Mutating a nanobody against an AraC-type helix-turn-helix protein

The target is an AraC-type helix-turn-helix protein from unclassified Dehalobacter, possibly a single domain of it: MMSLLECFIVKINKQSSPEEIIIQMVEISKVFTHAVSVLTCKEFSIHINRALQYIKRYYAEKITLNQLARYLSLSPSYLSSQINKETHLTLAGNINKIRIEQSKDLLLNSNKPIKEIADAVGYNYQNHFNSIFKGIVGMTPLEFRKKGS

The starting nanobody, numbered sequentially along its chain: QVQLQESGGGLVQAGGSLRLSCAASERIDDLAVIGWFRQGPGKEREFAAAIRISRDRTYYADSVKGRFTISRDNDKNTVYLQMNSLKPDDTAVYYCAAIRPYRPYFSYDQSSYDYWGQGTQVTVSS

Here is the predicted structure of the unmutated complex.
């Protein structure tokens, strides 16, 4: 934000005519409005923000669409469509994303067996964890541990 | 903030059975794990059994597998440890413990547990 303003101040100083200054100020307003819009677009709707916070807090637990919808006072179908629309992922996809991100720290900063890390982040089966991890990260949990240690 | 109260301990003959109870001061649905640890005479505290509440998944130490069963009653906010085919080596103070769901955790690792009961004595005579 600040470096954006500094760039436009320098650009205005290069303009010599009142008409050019007005054009530049209009352009600065558009860039600033877009930057605010991008920052706001990174903030999800209130319902989806609450959904993502719930997932971030409870990712190691079983989370069902019906339970989350009840928590948010939404219908399950509406919640499912809005999650997909705003995050471009299913509920399961959002849960998996958070679980895999949380597992990286355990992989790098502990000597726990992979099976136990899978259980700790919410997976009942190591082969499922391995598959999801490889799909998101591009390598197996064991490979990730070896490269990052 | 979570209070855990064990009950059901006592003296029992080898081969007998006991049922331990752990009553929680909060809804057990708000907890991630409730588990049992035990400390025998002159020994360090060790994992016995645990249940992950939301996934209804149970965990047992090898020394108790097949003999102990952990279960829950949500209406009473209580977790039970049914101990069958008891041996003198099962003599210990049994502690109930709980984990909140705010972080990754290992159900067998006592350092993962946030809240602890005061313990109940189980004595198995020969």
């Amino acid at each position: 934000m600040m470096s954006l303003l500094e760039c436009f101040i320098v650009k205005i100083n290069k303009q010599s005519s009142p008409e050019e200054i007005i054009i530049q100020m209009v352009e600065i307003s558009k860039v600033f409005t877009h930057a605010v819009s991008v920052l706001t677009c990174k903030e999800f709707s209130i319902h989806i923000n609450r959904a993502l916070q719930y997932i971030k807090r409870y990712y190691a637990e079983k989370i069902t669409l019906n339970q989350l919808a009840r928590y948010l006072s939404l219908s399950p179908s509406y919640l499912s469509s809005q999650i997909n629309k705003e995050t471009h992922l299913t509920l399961a996809g959002n849960i998996n994303k958070i679980r895999i991100e949380q597992s990286k720290d355990l992989l790098l900063n502990s000597n726990k067996p992979i099976k136990e890390i899978a259980d700790a982040v919410g997976y009942n089966y190591q082969n499922h964890f391995n598959s999801i991890f490889k799909g998101i990260v591009g390598m197996t949990p064991l490979e990730f541990r070896k490269k990052g240690s | 903030q979570v209070q855990l109260q064990e009950s059901g301990g006592g003296l029992v003959q080898a081969g007998g059975s006991l049922r331990l109870s752990c009553a929680a001061s909060e809804r057990i649905d708000d907890l991630a794990v409730i588990g049992w640890f035990r400390q025998g005479p002159g020994k360090e505290r060790e994992f016995a059994a645990a249940i992950r509440i939301s996934r209804d998944r149970t965990y047992y130490a090898d020394s108790v597998k097949g003999r102990f069963t952990i279960s829950r009653d949500n209406d009473k906010n209580t977790v039970y440890l049914q101990m069958n085919s008891l041996k003198p080596d099962d003599t210990a103070v049994y502690y109930c413990a709980a984990i909140r769901p705010y972080r990754p955790y290992f159900s067998y690792d006592q350092s993962s547990y946030d809240y602890w009961g005061q313990g109940t004595q189980v004595t198995v005579s020969s």

All structures and binding effects described here are computed, not measured.

Step 1. What does R57I/Y102W/Y108D do to the starting binder?

Result: Predicted binding is greatly reduced. Binder R57, in CDR2, had salt-bridged target D119, while Y102 and Y108, in CDR3, hydrogen-bonded to target R57 and E116. The variant has no reliable pose. Plausibly, isoleucine cannot replace the charge pair and aspartate repels E116. The starting design remains the incumbent, the best so far.

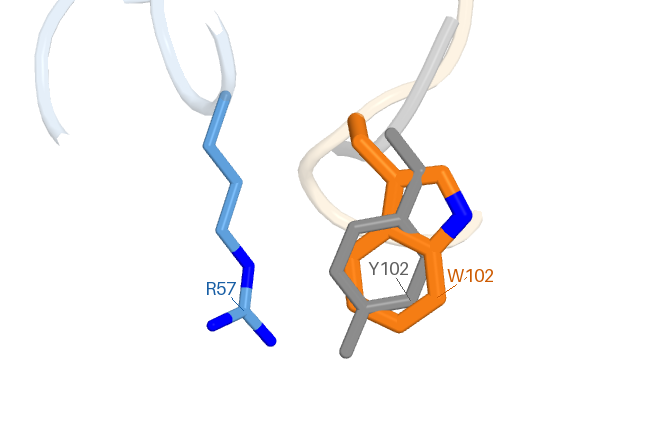
Y102W near target R57, overlaid on the earlier pose, with the old side chain gray, the new orange and target residues blue. Throughout, dashed lines are the polar contacts of just the one model drawn; the text follows the consensus of the predictions, so the two can differ.

Step 2. How does R57Y/P104R fare?

Result: Predicted affinity falls sharply, and the pose is again uncertain. Tyrosine removes the positive charge facing target D119. Binder P104 had rested against target L106 and A120, a nonpolar patch that probably suits arginine poorly. Neither mutation is kept.

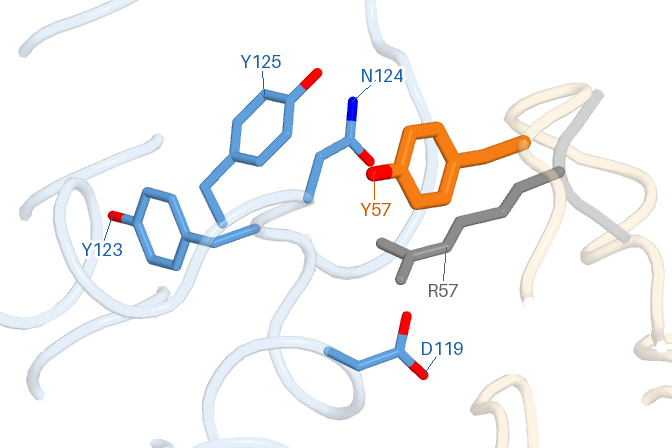
R57Y with target D119, Y123, N124 and Y125.

Step 3. What happens with Y105D/Y108F?

Result: Predicted binding is essentially unchanged, so the incumbent stays. The two CDR3 tyrosines had hydrogen-bonded to target E61 and E116 respectively, and neither replacement makes a lasting contact. Binder R52 moves its salt bridge from target D119 to E61. Those two hydrogen bonds appear dispensable here.

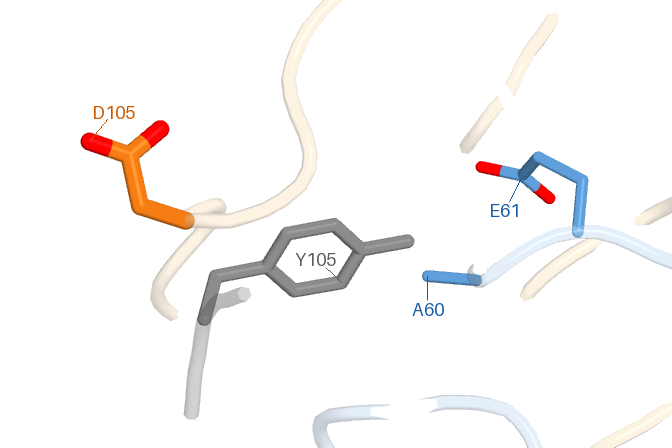
Y105D with target A60 and E61.

Step 4. What is the effect of Y59R/Y105W?

Result: The pair is predicted to be highly damaging and is dropped. Binder Y59, in CDR2, had packed against and hydrogen-bonded to target D119. Arginine might crowd the two binder arginines already there, or tryptophan might be too bulky near target E61, but no dependable pose emerges to settle it.

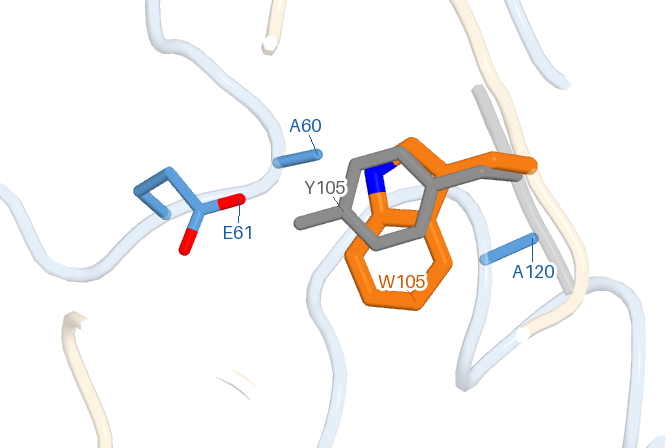
Y105W with target A60, E61 and A120.

Step 5. Where does Y102G/Y105L lead?

Result: Predicted binding is improved, and this becomes the incumbent. Binder G102 replaces the tyrosine's contacts with a backbone-to-backbone hydrogen bond to target R57. Binder L105 gives up the bond to target E61, but packs against A60 and bonds through its backbone to that of A120. Shedding bulk may let CDR3 settle closer, though either mutation could be responsible.

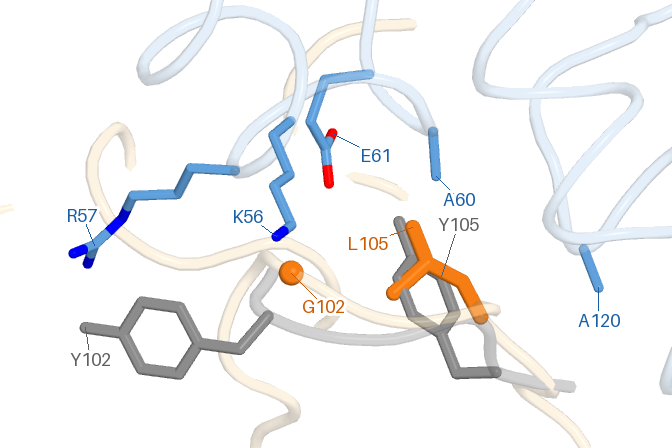
Y105L and Y102G with target K56, R57, A60, E61 and A120.

Step 6. What comes of S54T/R55H/L105N?

Result: The trio is predicted to be tolerated, without displacing the incumbent. In CDR2, T54 preserves serine's bonds to target E61 and K62. Binder R55 had been sitting near the like charge of target R99, whereas histidine packs against target E61, K62 and G122. Binder N105 only grazes the target, so gains and losses may cancel.

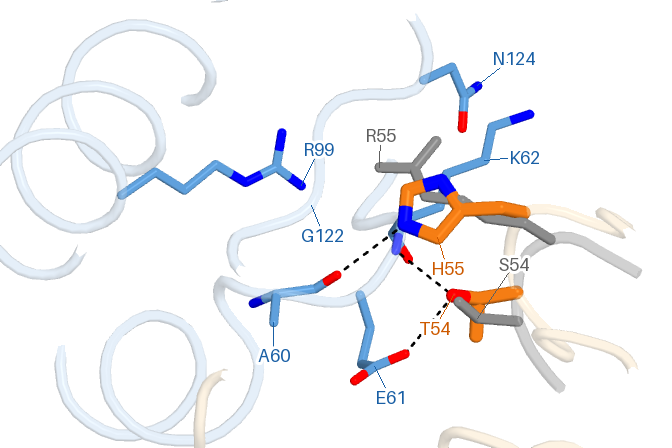
R55H and S54T with target A60, E61, K62, R99, G122 and N124.

Step 7. How does the binder respond to D30S/R57K/L105Y?

Result: Predicted affinity rises, and all three carry forward. Binder K57 keeps the salt bridge to target D119 but not the bonds to N124, suggesting that charge is what matters. The restored Y105 packs against and hydrogen-bonds to target E61 while retaining the backbone bond to A120. In CDR1, S30 just brushes target Y58, where aspartate had no stable contact. Their separate contributions are unknown.

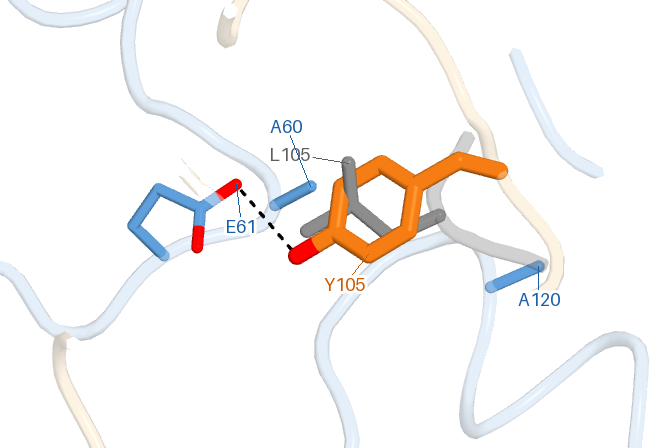
L105Y with target A60, E61 and A120.

Step 8. What follows from S54Q/R103I/F106L?

Result: Predicted binding is much reduced, and the incumbent stands. In CDR3, F106 had spanned target L106, K112, E116 and A120, but leucine reaches only K112 and E116, perhaps lacking the ring's breadth. Binder Q54 loses serine's hold on target K62. Binder I103 lacks even arginine's faint contact with target Y59 and A60.

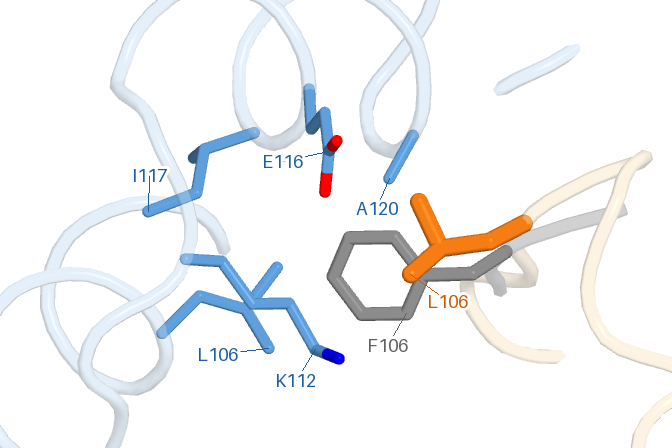
F106L with target L106, K112, E116, I117 and A120.

Step 9. What does R52K/Y59F/G102R change?

Result: Predicted affinity falls steeply, so none is retained. In CDR2, K52 still pairs with target D119 but loses arginine's bond to the target A60 backbone. Binder F59 has no hydroxyl to offer D119. Binder R102 trades glycine's backbone bond to target R57 for a probably repulsive meeting of positive charges.

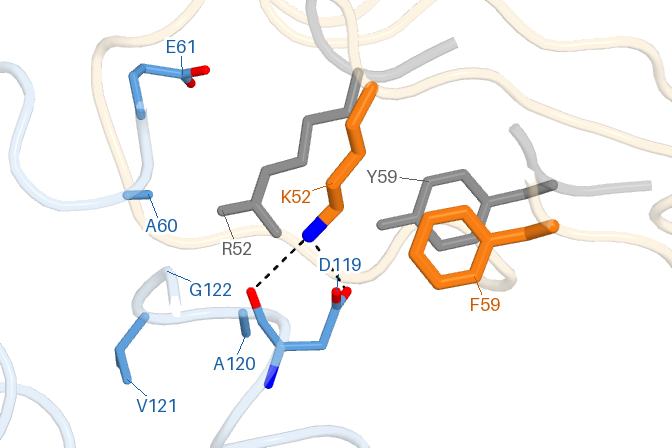
R52K and Y59F with target A60, E61, D119, A120, V121 and G122.

Step 10. How does G102M/R103F turn out?

Result: It is predicted to be severely damaging and is discarded. Binder M102 only skims target R57, without glycine's backbone bond, and F103 finds no steady partner. Binder P104 also loses contact with target A120. Uncharged bulk may therefore disturb the loop too.

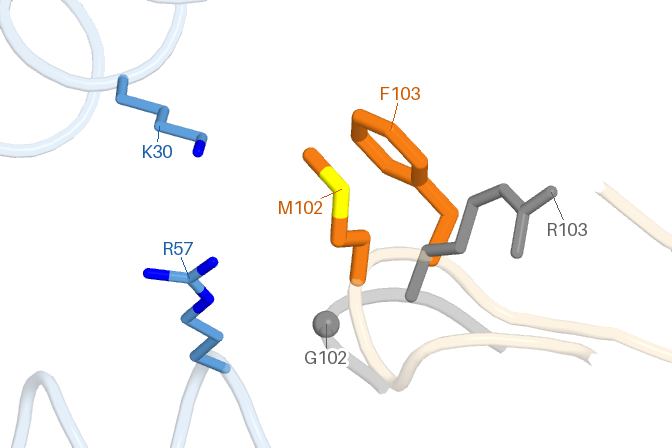
G102M and R103F with target K30 and R57, the old binder overlaid on the new pose.

Step 11. What about S54T/F106S?

Result: Predicted binding is strongly reduced, leaving the incumbent in place. Binder T54 keeps the bond to the target K62 backbone and adds one to E61. Binder S106 loses all of phenylalanine's packing, and nearby Y108 lets go of target E116. Since S54T was tolerated in step 6, the missing ring is the likelier cause.

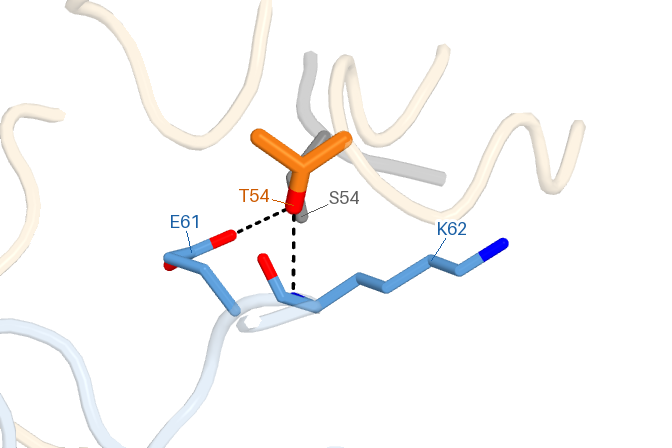
S54T with target E61 and K62.

Step 12. What happens with Y108S/D109S?

Result: Predicted affinity drops heavily, no trustworthy pose is found, and the pair is rejected. Binder Y108 had hydrogen-bonded to target K112 and E116, while D109 had no steady contact in the incumbent. Step 3 lost the contacts at 108 harmlessly, so contacts alone do not explain this.

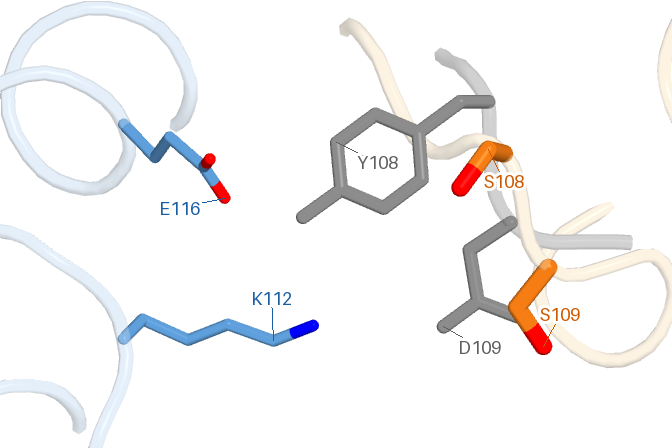
Y108S and D109S with target K112 and E116, overlaid on the earlier pose.

Step 13. What is the effect of R55S/F106Y?

Result: The pair is predicted to be advantageous and becomes the incumbent. Binder S55 packs against target K62, giving up arginine's bond to the G122 backbone but removing a positive charge near target R99. Binder Y106 keeps a ring against target K112, E116 and A120, though no longer L106. Relief of repulsion is a plausible reason, but neither mutation is tested alone.

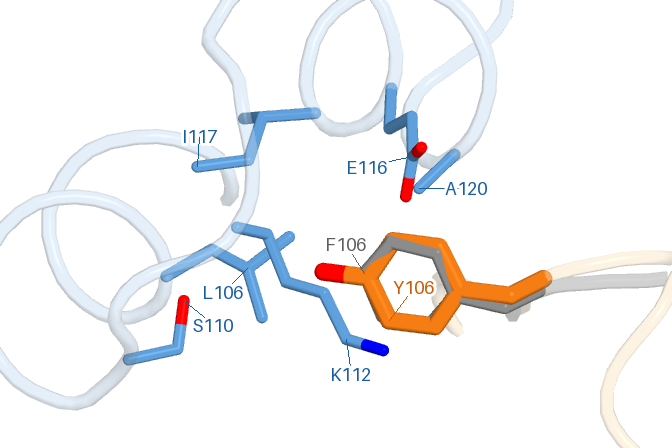
F106Y with target L106, S110, K112, E116, I117 and A120.

Step 14. How does R103I/Y106K fare?

Result: Predicted binding is greatly reduced, with no convincing pose, and the incumbent holds. Binder R103 had made only marginal contact. Lysine at 106 removes the ring and could bring a positive charge beside target K112, both plausible liabilities.

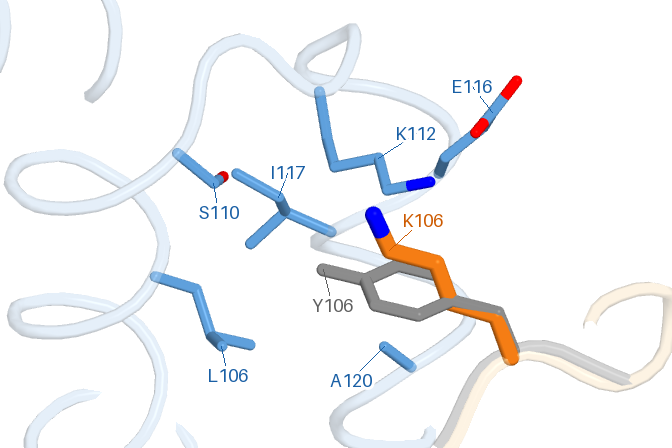
Y106K with target L106, S110, K112, E116, I117 and A120, overlaid on the earlier pose.

Step 15. What comes of S54Y/Y108K?

Result: Predicted binding is about unchanged, and neither is adopted. Binder Y54 exchanges serine's contacts with target K62 for broader packing on Y58, E61 and Q67. Binder K108 holds neither target K112 nor E116, as tyrosine did. The new packing may offset that loss.

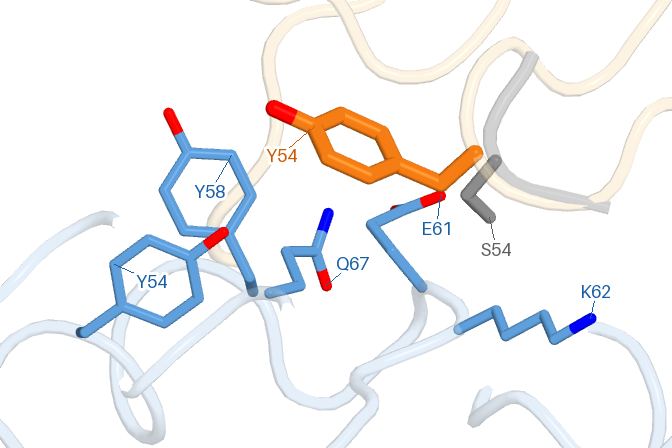
S54Y with target Y54, Y58, E61, K62 and Q67.

Step 16. Where does S54R/P101L lead?

Result: Predicted affinity falls a long way, so the incumbent remains. Binder R54 touches target E61 but loses K62. In CDR3, L101 adds target E61 to proline's contact with Y58, yet binder G102 and Y105 both lose their backbone bonds to the target. Proline's rigidity may have been holding the loop in position.

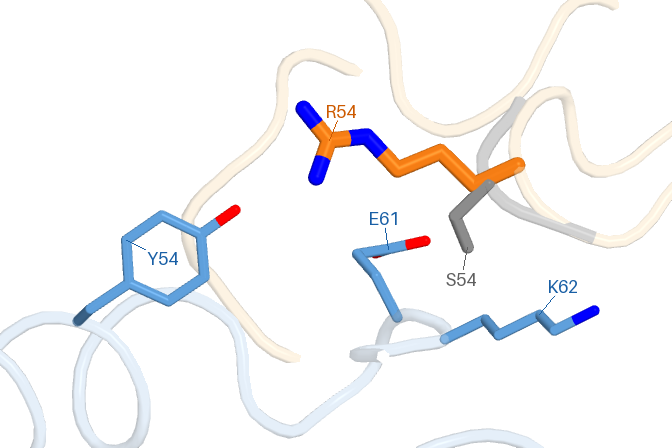
S54R with target Y54, E61 and K62.

Step 17. What does R103M/Y105R do?

Result: These mutations are predicted to be very damaging and are not kept. Binder M103 makes no lasting contact, and R105 only grazes target A120, forming no salt bridge to E61 in place of tyrosine's bond. Binder R52 also loses its bonds to target A60 and D119. Every variant replacing R103 has fared badly, though always alongside other mutations, and its scant contacts do not explain why.

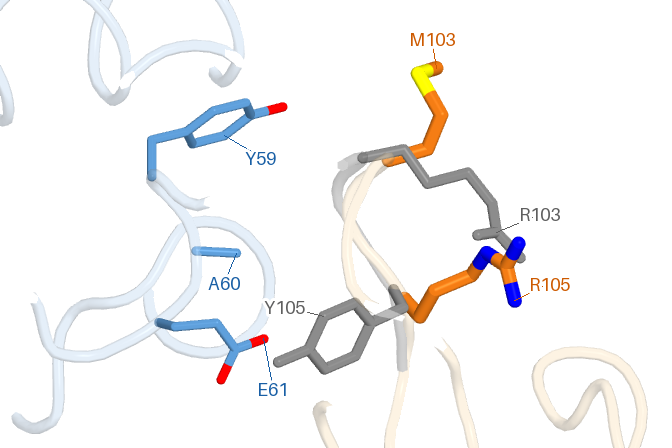
Y105R and R103M with target Y59, A60 and E61.

Step 18. How does the binder respond to Y105H/Y108N?

Result: Predicted binding is reduced, though less drastically, and the incumbent stays. Binder H105 retains the hydrogen bonds to target E61 and A120 but not tyrosine's packing on E61. Binder N108 loses hold of target K112 and E116. The combined loss of aromatic surface may be the cost.

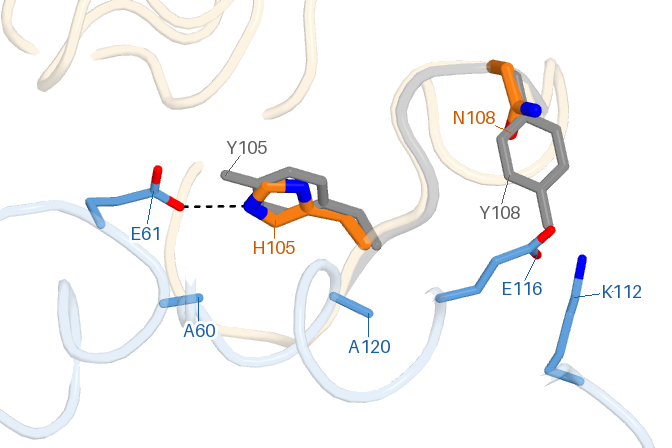
Y105H and Y108N with target A60, E61, K112, E116 and A120.

The best design comes from step 13 and carries D30S/R55S/R57K/Y102G/F106Y, with Y105 changed and then restored. Its predicted binding is greatly improved over the start, and its interface is modelled with confidence.

Its sequence: QVQLQESGGGLVQAGGSLRLSCAASERIDSLAVIGWFRQGPGKEREFAAAIRISSDKTYYADSVKGRFTISRDNDKNTVYLQMNSLKPDDTAVYYCAAIRPGRPYYSYDQSSYDYWGQGTQVTVSS

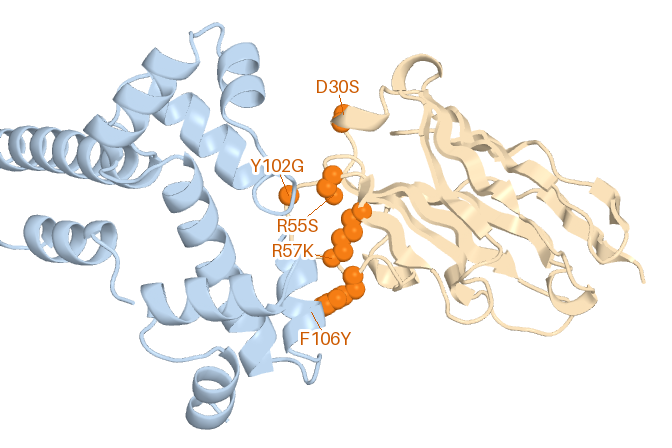
The final complex, with the target pale blue, the binder pale orange and side chains that differ from the start as orange spheres.

What does this target want from a binder? The predictions favor surrounding target D119 with positive and hydrogen-bonding groups from CDR2: R52, a basic residue at 57, and Y59. They favor serine at binder 55 over an arginine near target R99. Binder 54 accepts serine, threonine or tyrosine in some combinations.

In CDR3, the predictions favor P101 against target Y58, G102 for a backbone bond to target R57, and P104 on the nonpolar patch of target L106, A120 and V121. They also favor an aromatic ring at 106 across target K112, E116 and A120. Tyrosines at binder 105 and 108 suit target E61 and E116, although both can sometimes be replaced.

The predictions argue against uncharged residues at binder 57, large replacements for G102, nonaromatic residues at 106 and hydrophobic replacements for R103. Because every step combines mutations, each single-position preference remains an inference.